Client: The surface in question belongs to the dihydrolipoamide acyltransferase component of the pyruvate/2-oxoglutarate dehydrogenase complex from Thermoprotei. The binder covers neighbouring strands, a short helix and the loops between them, where greasy side chains sit among lysines, an arginine and a few acids. The binder is an antibody Fv, numbered sequentially along each chain.
Target sequence: MIIQVPNSWDFNKFGYGIVADWYKKEGESVKEGEIICLIMVSKVRVEVKSNQSGKLVKIIANKGTKVKPGDALAEIE
Starting binder, heavy and light chains: VH: EVQLVESGGGLVQPGGSLRLSCAASGFNIKGADTHWVRQAPGKGLEWVAKIYLGVGRTYYADSVKGRFTISADTSKNTAYLQMNSLRAEDTAVYYCSRFALTADGELETYWGQGTLVTVSS VL: DIQMTQSPSSLSASVGDRVTITCRASQDIYDLLAWYQQKPGKAPKLLIYSASTLASGVPSRFSGSRSGTDFTLTISSLQPEDFATYYCQQEYGFDTETFGQGTKVEIK

The two are predicted to dock like this:
């Protein structure tokens, strides 16, 4: 299952976000609703919550990656 | 009315400690970044520390790492900067600031008036 | 740390002049740069964020642009209230948010 960048900001107004930090490592367990990473959109941070429980098996968008709403962030199994 | 008010500045000797407060009214500090920025007399702005209250992450400038601790008490709607092992070069006006998106997607910015910290023998 | 090299350190200008201030980042920071205005004894005021987005209530004579790691603040026609010190700040460093050293804009 792919975790995507949430539709939390107006891309046309604010442009791309940047993955600021990851709170989970590959191999760690994740609970539904848990905040797993932080995206910087200008002066505002967007929290990304997992939409399922499972194991974080792959980080697709590492810290520093430019992202927009809908982009793939991680794989949960 | 939205306000940030800094307090706790004063005169302290080198090696001393102070605790600065950044009290918010008219909005809730939970779920937002709170920043401390300082300005030495006659000098430019220097970012000091930030806290993101969602997951409790804190970040510090190298110049203050290990000596300063940023924290918050959401029940008092207040952020803090605990400053230990103070040095003369920490003398500055300390500002707190916060940024928020409105429901309309506009960026709102808030700054306090600043509080002066003087570190001198 | 990401270093921000701001230039010039000061400039003199007359009302009506076009004023340009630049910042260069020591590495790619994408569009994550803000511009602030500060008058003596006052807190900084946000002018521009995301390199080119005008903050609410800021006059349209202010604009920002980016070319690679070079960022520019432009005041198209300087007004009396624009004499101030201007700072850029990078917003990319998640463990630091470095300011430039400032540019003082003075009356000629």
What holds the two together at the outset?

Consultant: In the model, heavy-chain Asp33 pairs with target Arg45, Arg57 with target Asp21, and Glu106 with target Lys13. Light-chain Glu91 pairs with target Lys43, while light-chain Leu32 and Phe94 lie against target Ile18. Nothing here is measured: the structures are predicted, and each verdict on binding is computed from how the predicted interface scores. The starting binder is the first baseline.

Client: The first variant combines three heavy-chain substitutions: D33Y in CDR-H1, Y52F in CDR-H2 and F99V in CDR-H3. Asp33 forms a salt bridge with target Arg45, Tyr52 lies on target Leu38, Arg45 and Glu47 with an H-bond to Glu47, and Phe99 rests on target Lys43. Does this give better affinity than the baseline?

Consultant: No, the predicted affinity is poorer, and the baseline stays. The variant has no reliably placed interface, so its new contacts can't be read. One plausible factor is that D33Y removes the negative charge facing Arg45, but the three effects aren't separated.

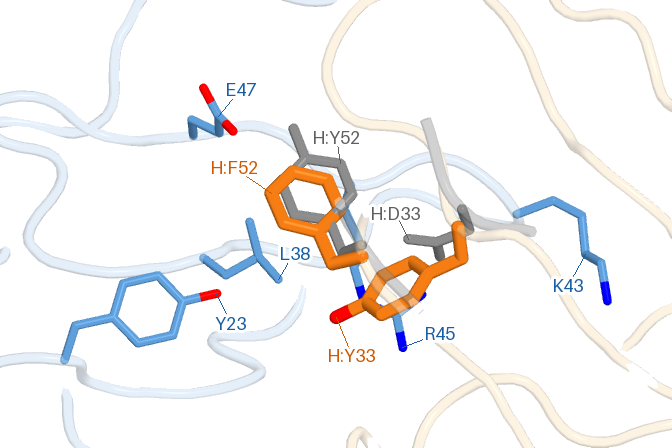
Heavy-chain Y52F and D33Y, old side chains gray and new ones orange, laid onto the earlier pose near target Leu38, Arg45 and Glu47 in blue. Each close-up shows one of several predicted models, with close polar atoms joined by dashes; the discussion ignores those that don't recur across predictions.

Client: Now heavy-chain Y52F alone. That removes only the hydroxyl of Tyr52, which H-bonds to target Glu47. How would the binder fare?

Consultant: Likely on par with the baseline, which is kept. Phe52 still packs against target Leu38 and Arg45 but loses the Glu47 H-bond. Elsewhere, heavy-chain Leu107 gains contact with target Phe14, and Tyr59 loses its H-bond to target Asp21. The retained ring packing may explain why so little changes.

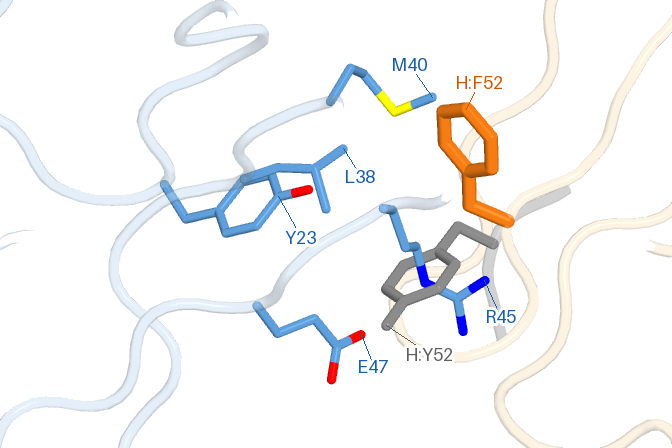
Heavy-chain Y52F beside target Leu38, Arg45 and Glu47.

Client: Next, three light-chain substitutions: L32G and A34Q in CDR-L1, with S50E in CDR-L2. Leu32 packs on target Ile18, Ala34 only grazes target Lys43, and Ser50 H-bonds to target Ser42. What is predicted for complex formation?

Consultant: It is predicted to be disfavoured, so the baseline is unchanged. The modelled placement is too uncertain to assign new contacts. L32G takes away a greasy side chain beside Ile18, which may contribute, though the trio can't be untangled.

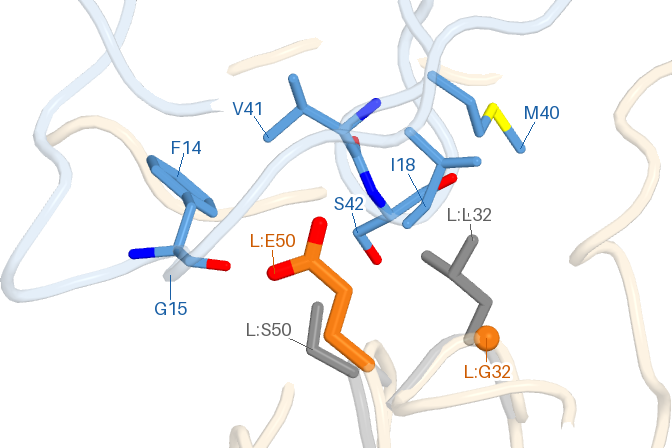
Light-chain S50E and L32G laid onto the earlier pose, near target Phe14, Ile18 and Ser42.

Client: Consider light-chain F94Y in CDR-L3. Phe94 packs across target Ile18, Val19, Ala20, Met40 and Lys63. Does adding a hydroxyl there improve affinity?

Consultant: No, predicted affinity is about equal, and the baseline stands. Tyr94 keeps only the Lys63 contact, and heavy-chain Tyr59 again loses its H-bond to target Asp21. Those losses would suggest a penalty, so the contacts don't explain the parity.

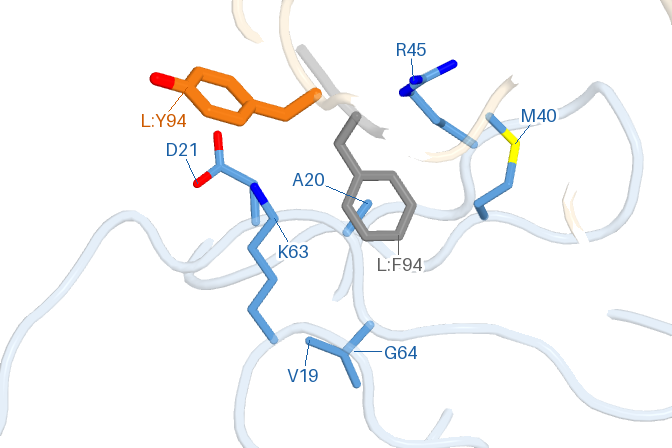
Light-chain F94Y near target Val19, Ala20, Met40 and Lys63.

Client: What about heavy-chain G54S in CDR-H2? Gly54 makes only marginal contact with target Ile35 and Glu47. How would a binder carrying it compare?

Consultant: Likely worse than the baseline, which is retained. The model gives no dependable position for Ser54, so there is no contact-based explanation.

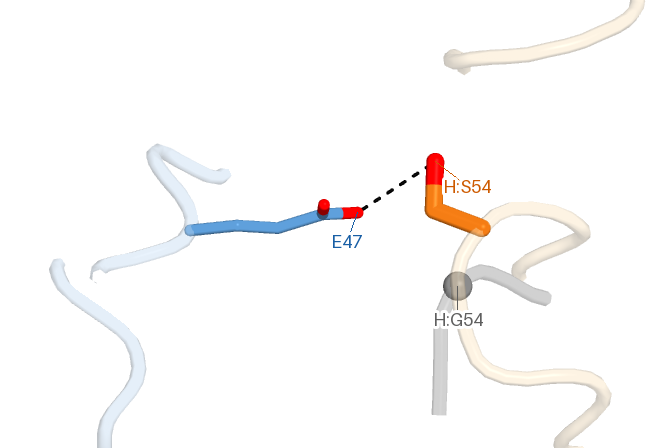
Heavy-chain G54S near target Glu47.

Client: The next variant joins heavy-chain Y52N and E106Q, in CDR-H2 and CDR-H3, to light-chain F94H in CDR-L3. Tyr52 has its packing and Glu47 H-bond, Glu106 its salt bridge with target Lys13, and Phe94 its broad greasy contact. Is complex formation favoured?

Consultant: It is predicted to be disfavoured, and the baseline remains. The predicted arrangement is too unsure to show what replaces those contacts. E106Q gives up the charge that pairs with Lys13, a possible cost, but no single substitution can be blamed.

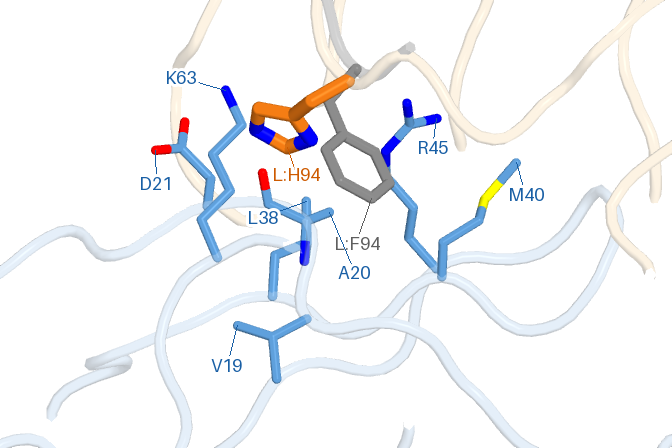
Light-chain F94H laid onto the earlier pose, near target Val19, Ala20, Met40 and Lys63.

Client: Here is another trio: heavy-chain Y59K in CDR-H2, with light-chain E91K and Y92M in CDR-L3. Tyr59 H-bonds to target Asp21, Glu91 forms a salt bridge with target Lys43, and Tyr92 packs on target Ile18 and Gly64. Better affinity than the baseline?

Consultant: No, the predicted affinity is much poorer, and the baseline holds. Again no trustworthy interface emerges. E91K would put a positive charge where Glu91 faces Lys43, so repulsion is a reasonable suspicion, although the other two changes may matter as well.

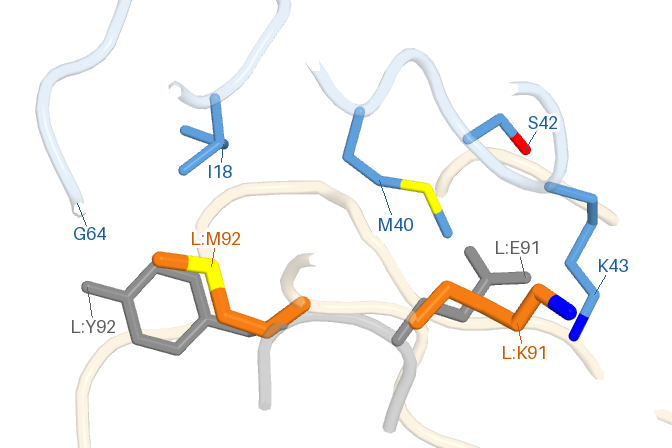
Light-chain E91K and Y92M laid onto the earlier pose, near target Ile18, Lys43 and Gly64.

Client: Take light-chain Y30L in CDR-L1. Tyr30 packs on target Ile18 and Lys66 and H-bonds to the backbone of Gly64. How would Leu fare?

Consultant: Likely on par with the baseline, which doesn't change. Leu30 keeps the Ile18 contact but loses Lys66 and the Gly64 H-bond. Greasy packing on Ile18 may be enough to hold the prediction level.

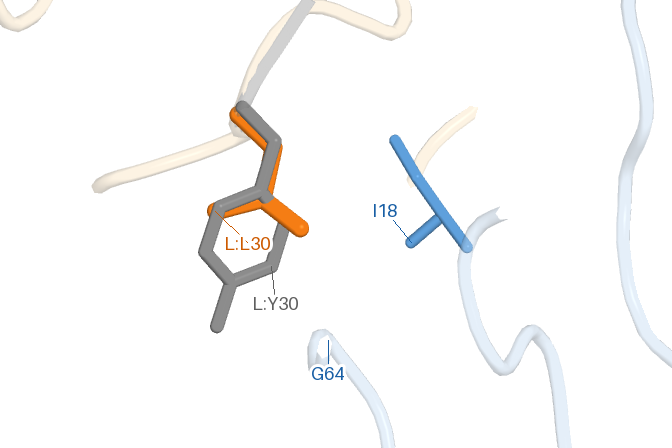
Light-chain Y30L, with the old binder laid onto the new pose, near target Ile18 and Gly64.

Client: Now light-chain L32F in CDR-L1, where Leu32 packs on target Ile18. What does the larger aromatic ring do to complex formation?

Consultant: Complex formation is predicted to be favoured, so L32F enters the baseline. Phe32 reaches target Gly17, Ile18, Met40 and Ser42. Light-chain Ser50 and heavy-chain Leu107 gain packing on target Phe14, and light-chain Thr53 gains an H-bond to the backbone of Lys13, while heavy-chain Tyr59 loses its Asp21 H-bond. The likely reason is the bigger greasy surface at position 32.

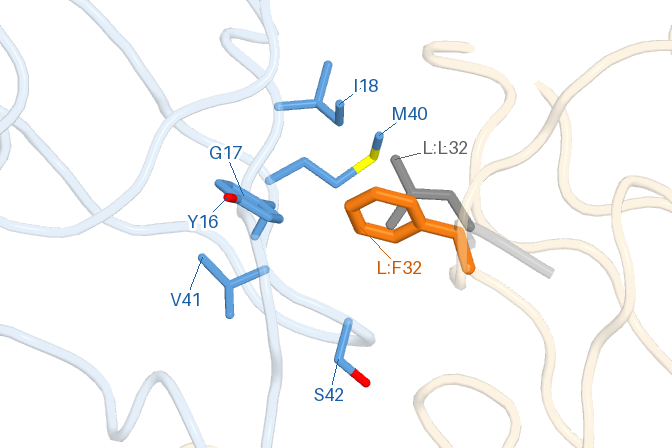
Light-chain L32F near target Gly17, Ile18, Met40 and Ser42.

Client: On that baseline, consider heavy-chain R57E in CDR-H2 and L107M in CDR-H3, plus light-chain T53R in CDR-L2. Arg57 pairs with target Asp21 and packs on Tyr23, Leu107 packs on target Phe14 and Lys43, and Thr53 touches Lys13 and H-bonds to its backbone. Is affinity better?

Consultant: No, it is predicted to be poorer, and the L32F baseline stays. Glu57 still packs on Tyr23 but now sits near Asp21 with the same charge, a likely liability. Met107 has only faint contact with target Ser42 and Lys43. Arg53 does gain contacts, with Phe14 and the backbone of Asn12, yet light-chain Ser50 loses its packing on Phe14. The individual shares remain unknown.

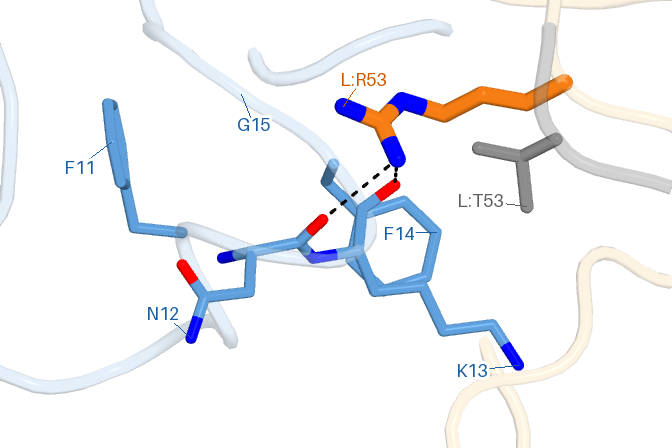
Light-chain T53R near target Asn12, Lys13 and Phe14.

Client: Next come heavy-chain F99D in CDR-H3, light-chain D31N in CDR-L1 and light-chain E91G in CDR-L3. Phe99 packs on target Lys43, Asp31 has no stable target contact, and Glu91 holds the salt bridge with Lys43. How would this variant fare?

Consultant: Likely better than the baseline, so all three substitutions are carried forward with L32F. Asp99 takes up a salt bridge with Lys43, Asn31 H-bonds to the backbone of target Phe14, and Gly91 makes no lasting contact. Light-chain Tyr49 gains packing on Lys13, and Ser50 an H-bond to Ser42. The acid facing Lys43 has in effect moved from the light chain to the heavy chain, which may help, but the gain belongs to the trio.

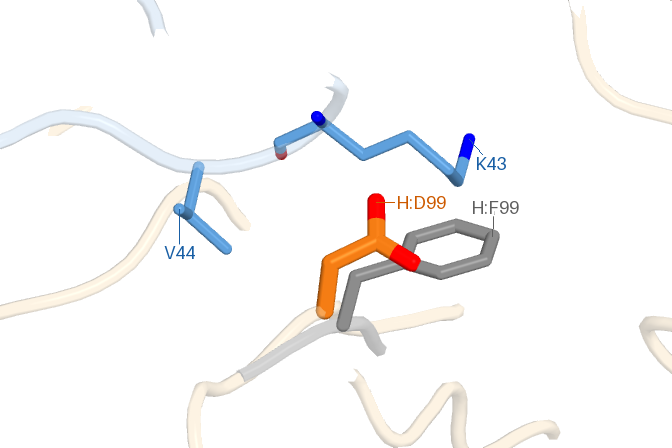
Heavy-chain F99D near target Lys43 and Val44.

Client: What of heavy-chain D33A in CDR-H1 with light-chain Y30R in CDR-L1 and S50E in CDR-L2? Asp33 pairs with target Arg45. Tyr30 now packs on target Tyr16 and Lys66 and H-bonds to the Tyr16 backbone. Ser50 packs on Phe14 and H-bonds to its backbone and to Ser42. What is predicted?

Consultant: Complex formation is predicted to be strongly disfavoured, and the baseline is kept. The new side chains can't be placed with confidence. D33A discards the charge partner of Arg45, a likely contributor, but the others could be equally important.

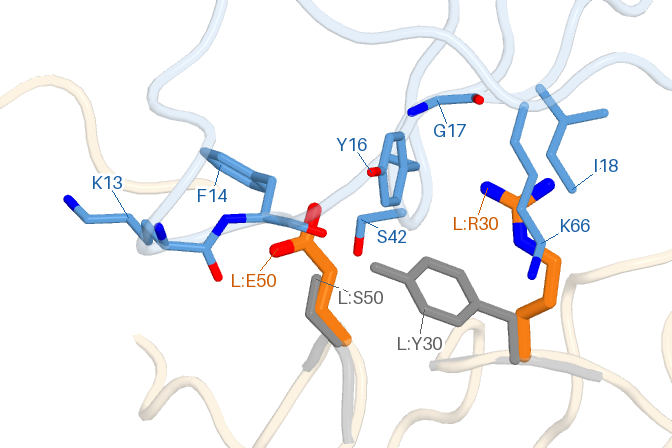
Light-chain S50E and Y30R laid onto the earlier pose, near target Phe14, Tyr16, Ser42 and Lys66.

Client: Return to heavy-chain Y52F by itself, in the current baseline. Tyr52 still packs on target Leu38, Arg45 and Glu47 and H-bonds to Glu47. Does Phe give better affinity here?

Consultant: No, poorer affinity is predicted, so Tyr52 stays. Phe52 keeps Leu38 and Arg45 but drops the Glu47 H-bond. Heavy-chain Asp33 gains an H-bond to the backbone of Arg45, the backbone of light-chain Phe94 gains one to Arg45, and light-chain Tyr49 loses Lys13. The missing Glu47 H-bond may matter, but the contacts don't show why the same loss was neutral in the starting binder.

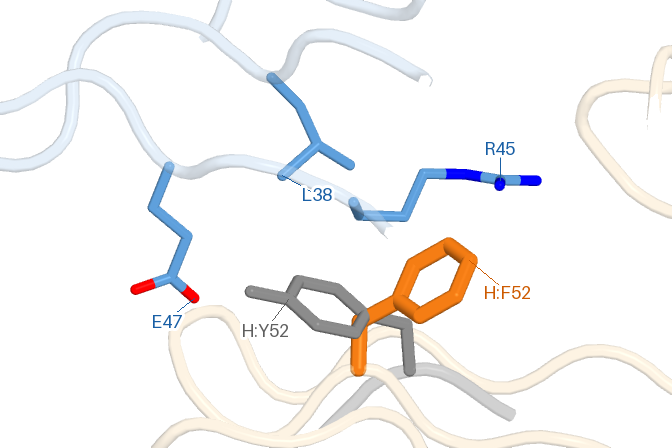
Heavy-chain Y52F in the later baseline, near target Leu38, Arg45 and Glu47.

Client: Another combination: heavy-chain L107I in CDR-H3, with light-chain F32G and A34V in CDR-L1. Leu107 packs on target Phe14 and Lys43, Phe32 on target Ile18, Met40, Val41 and Ser42, and Ala34 barely meets Lys43. How would it compare?

Consultant: Likely worse than the baseline, which is unchanged. Ile107 keeps its contacts and adds Val44, Val34 packs on Lys43, and heavy-chain Tyr59 regains its Asp21 H-bond. Gly32, however, touches nothing steadily, Ser50 loses its Phe14 contacts, and Thr53 loses its H-bond to Lys13. Losing the aromatic ring at position 32 is the likeliest cause, though the trio doesn't prove it.

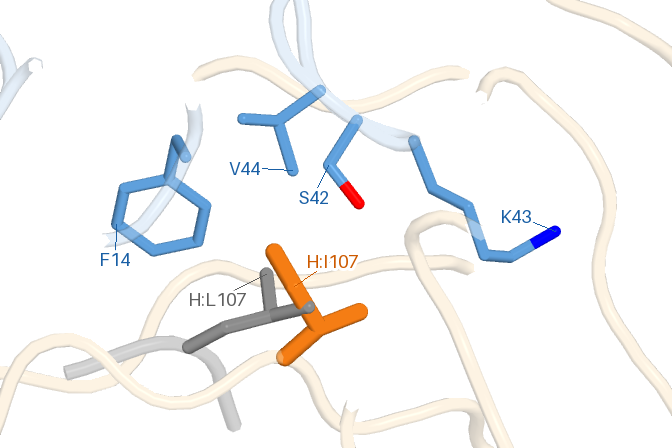
Heavy-chain L107I near target Phe14, Lys43 and Val44.

Client: Finally, heavy-chain G54S again, now in the current baseline, where Gly54 just grazes target Glu47. What happens to complex formation?

Consultant: It is predicted to be favoured, and G54S joins the baseline. Ser54 H-bonds to Glu47, a plausible source of the gain, since Gly has no side chain to offer. The same substitution looked worse in the starting binder, so its value depends on context that the contacts don't explain.

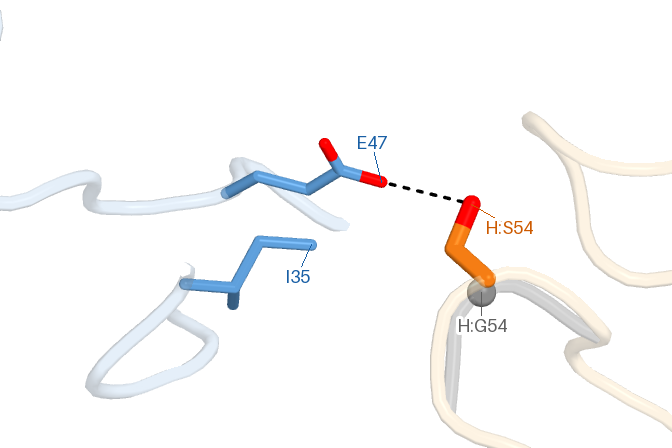
Heavy-chain G54S in the later baseline, near target Ile35 and Glu47.

Client: So which design ends up on top?

Consultant: The last one, carrying heavy-chain G54S and F99D with light-chain D31N, L32F and E91G. It is predicted to be far better than the starting binder, with moderate confidence in its modelled interface.
Best design, heavy and light chains: VH: EVQLVESGGGLVQPGGSLRLSCAASGFNIKGADTHWVRQAPGKGLEWVAKIYLSVGRTYYADSVKGRFTISADTSKNTAYLQMNSLRAEDTAVYYCSRDALTADGELETYWGQGTLVTVSS VL: DIQMTQSPSSLSASVGDRVTITCRASQDIYNFLAWYQQKPGKAPKLLIYSASTLASGVPSRFSGSRSGTDFTLTISSLQPEDFATYYCQQGYGFDTETFGQGTKVEIK

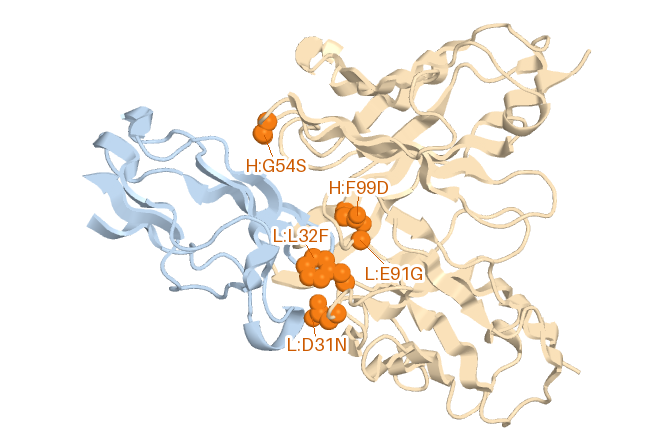
The whole complex, target pale blue and binder pale orange, with the side chains that differ from the start as orange spheres.

Client: What, then, does this target want from a binder?

Consultant: The predictions favor acids opposite its basic residues: heavy-chain Asp33 for Arg45, Asp99 for Lys43 and Glu106 for Lys13. Asp21 calls for the reverse, a positive side chain such as heavy-chain Arg57. These charge lessons come from combined substitutions, so they are well supported by chemistry but not isolated.

The clearest single-site lesson is light-chain position 32, where a large aromatic suits the greasy patch around Ile18 and Met40; both variants with Gly there do worse, in company. Light-chain positions 30 and 94 also serve this patch, and are more forgiving: Leu at 30 and Tyr at 94 are predicted to be neutral in the starting binder.

Near Glu47, polar groups that can H-bond are favored, namely heavy-chain Tyr52 and Ser54, but both depend on the rest of the interface. At light-chain position 50, small Ser fits beside Phe14 and Ser42, while Glu appears only in losing combinations.

What to avoid, with the same caution about combinations, is a positive charge facing Lys43 or Lys66, an acid beside Asp21, and the loss of the aromatic ring at light-chain position 32. A substitution is also worth judging again once its surroundings change, as Y52F and G54S both show.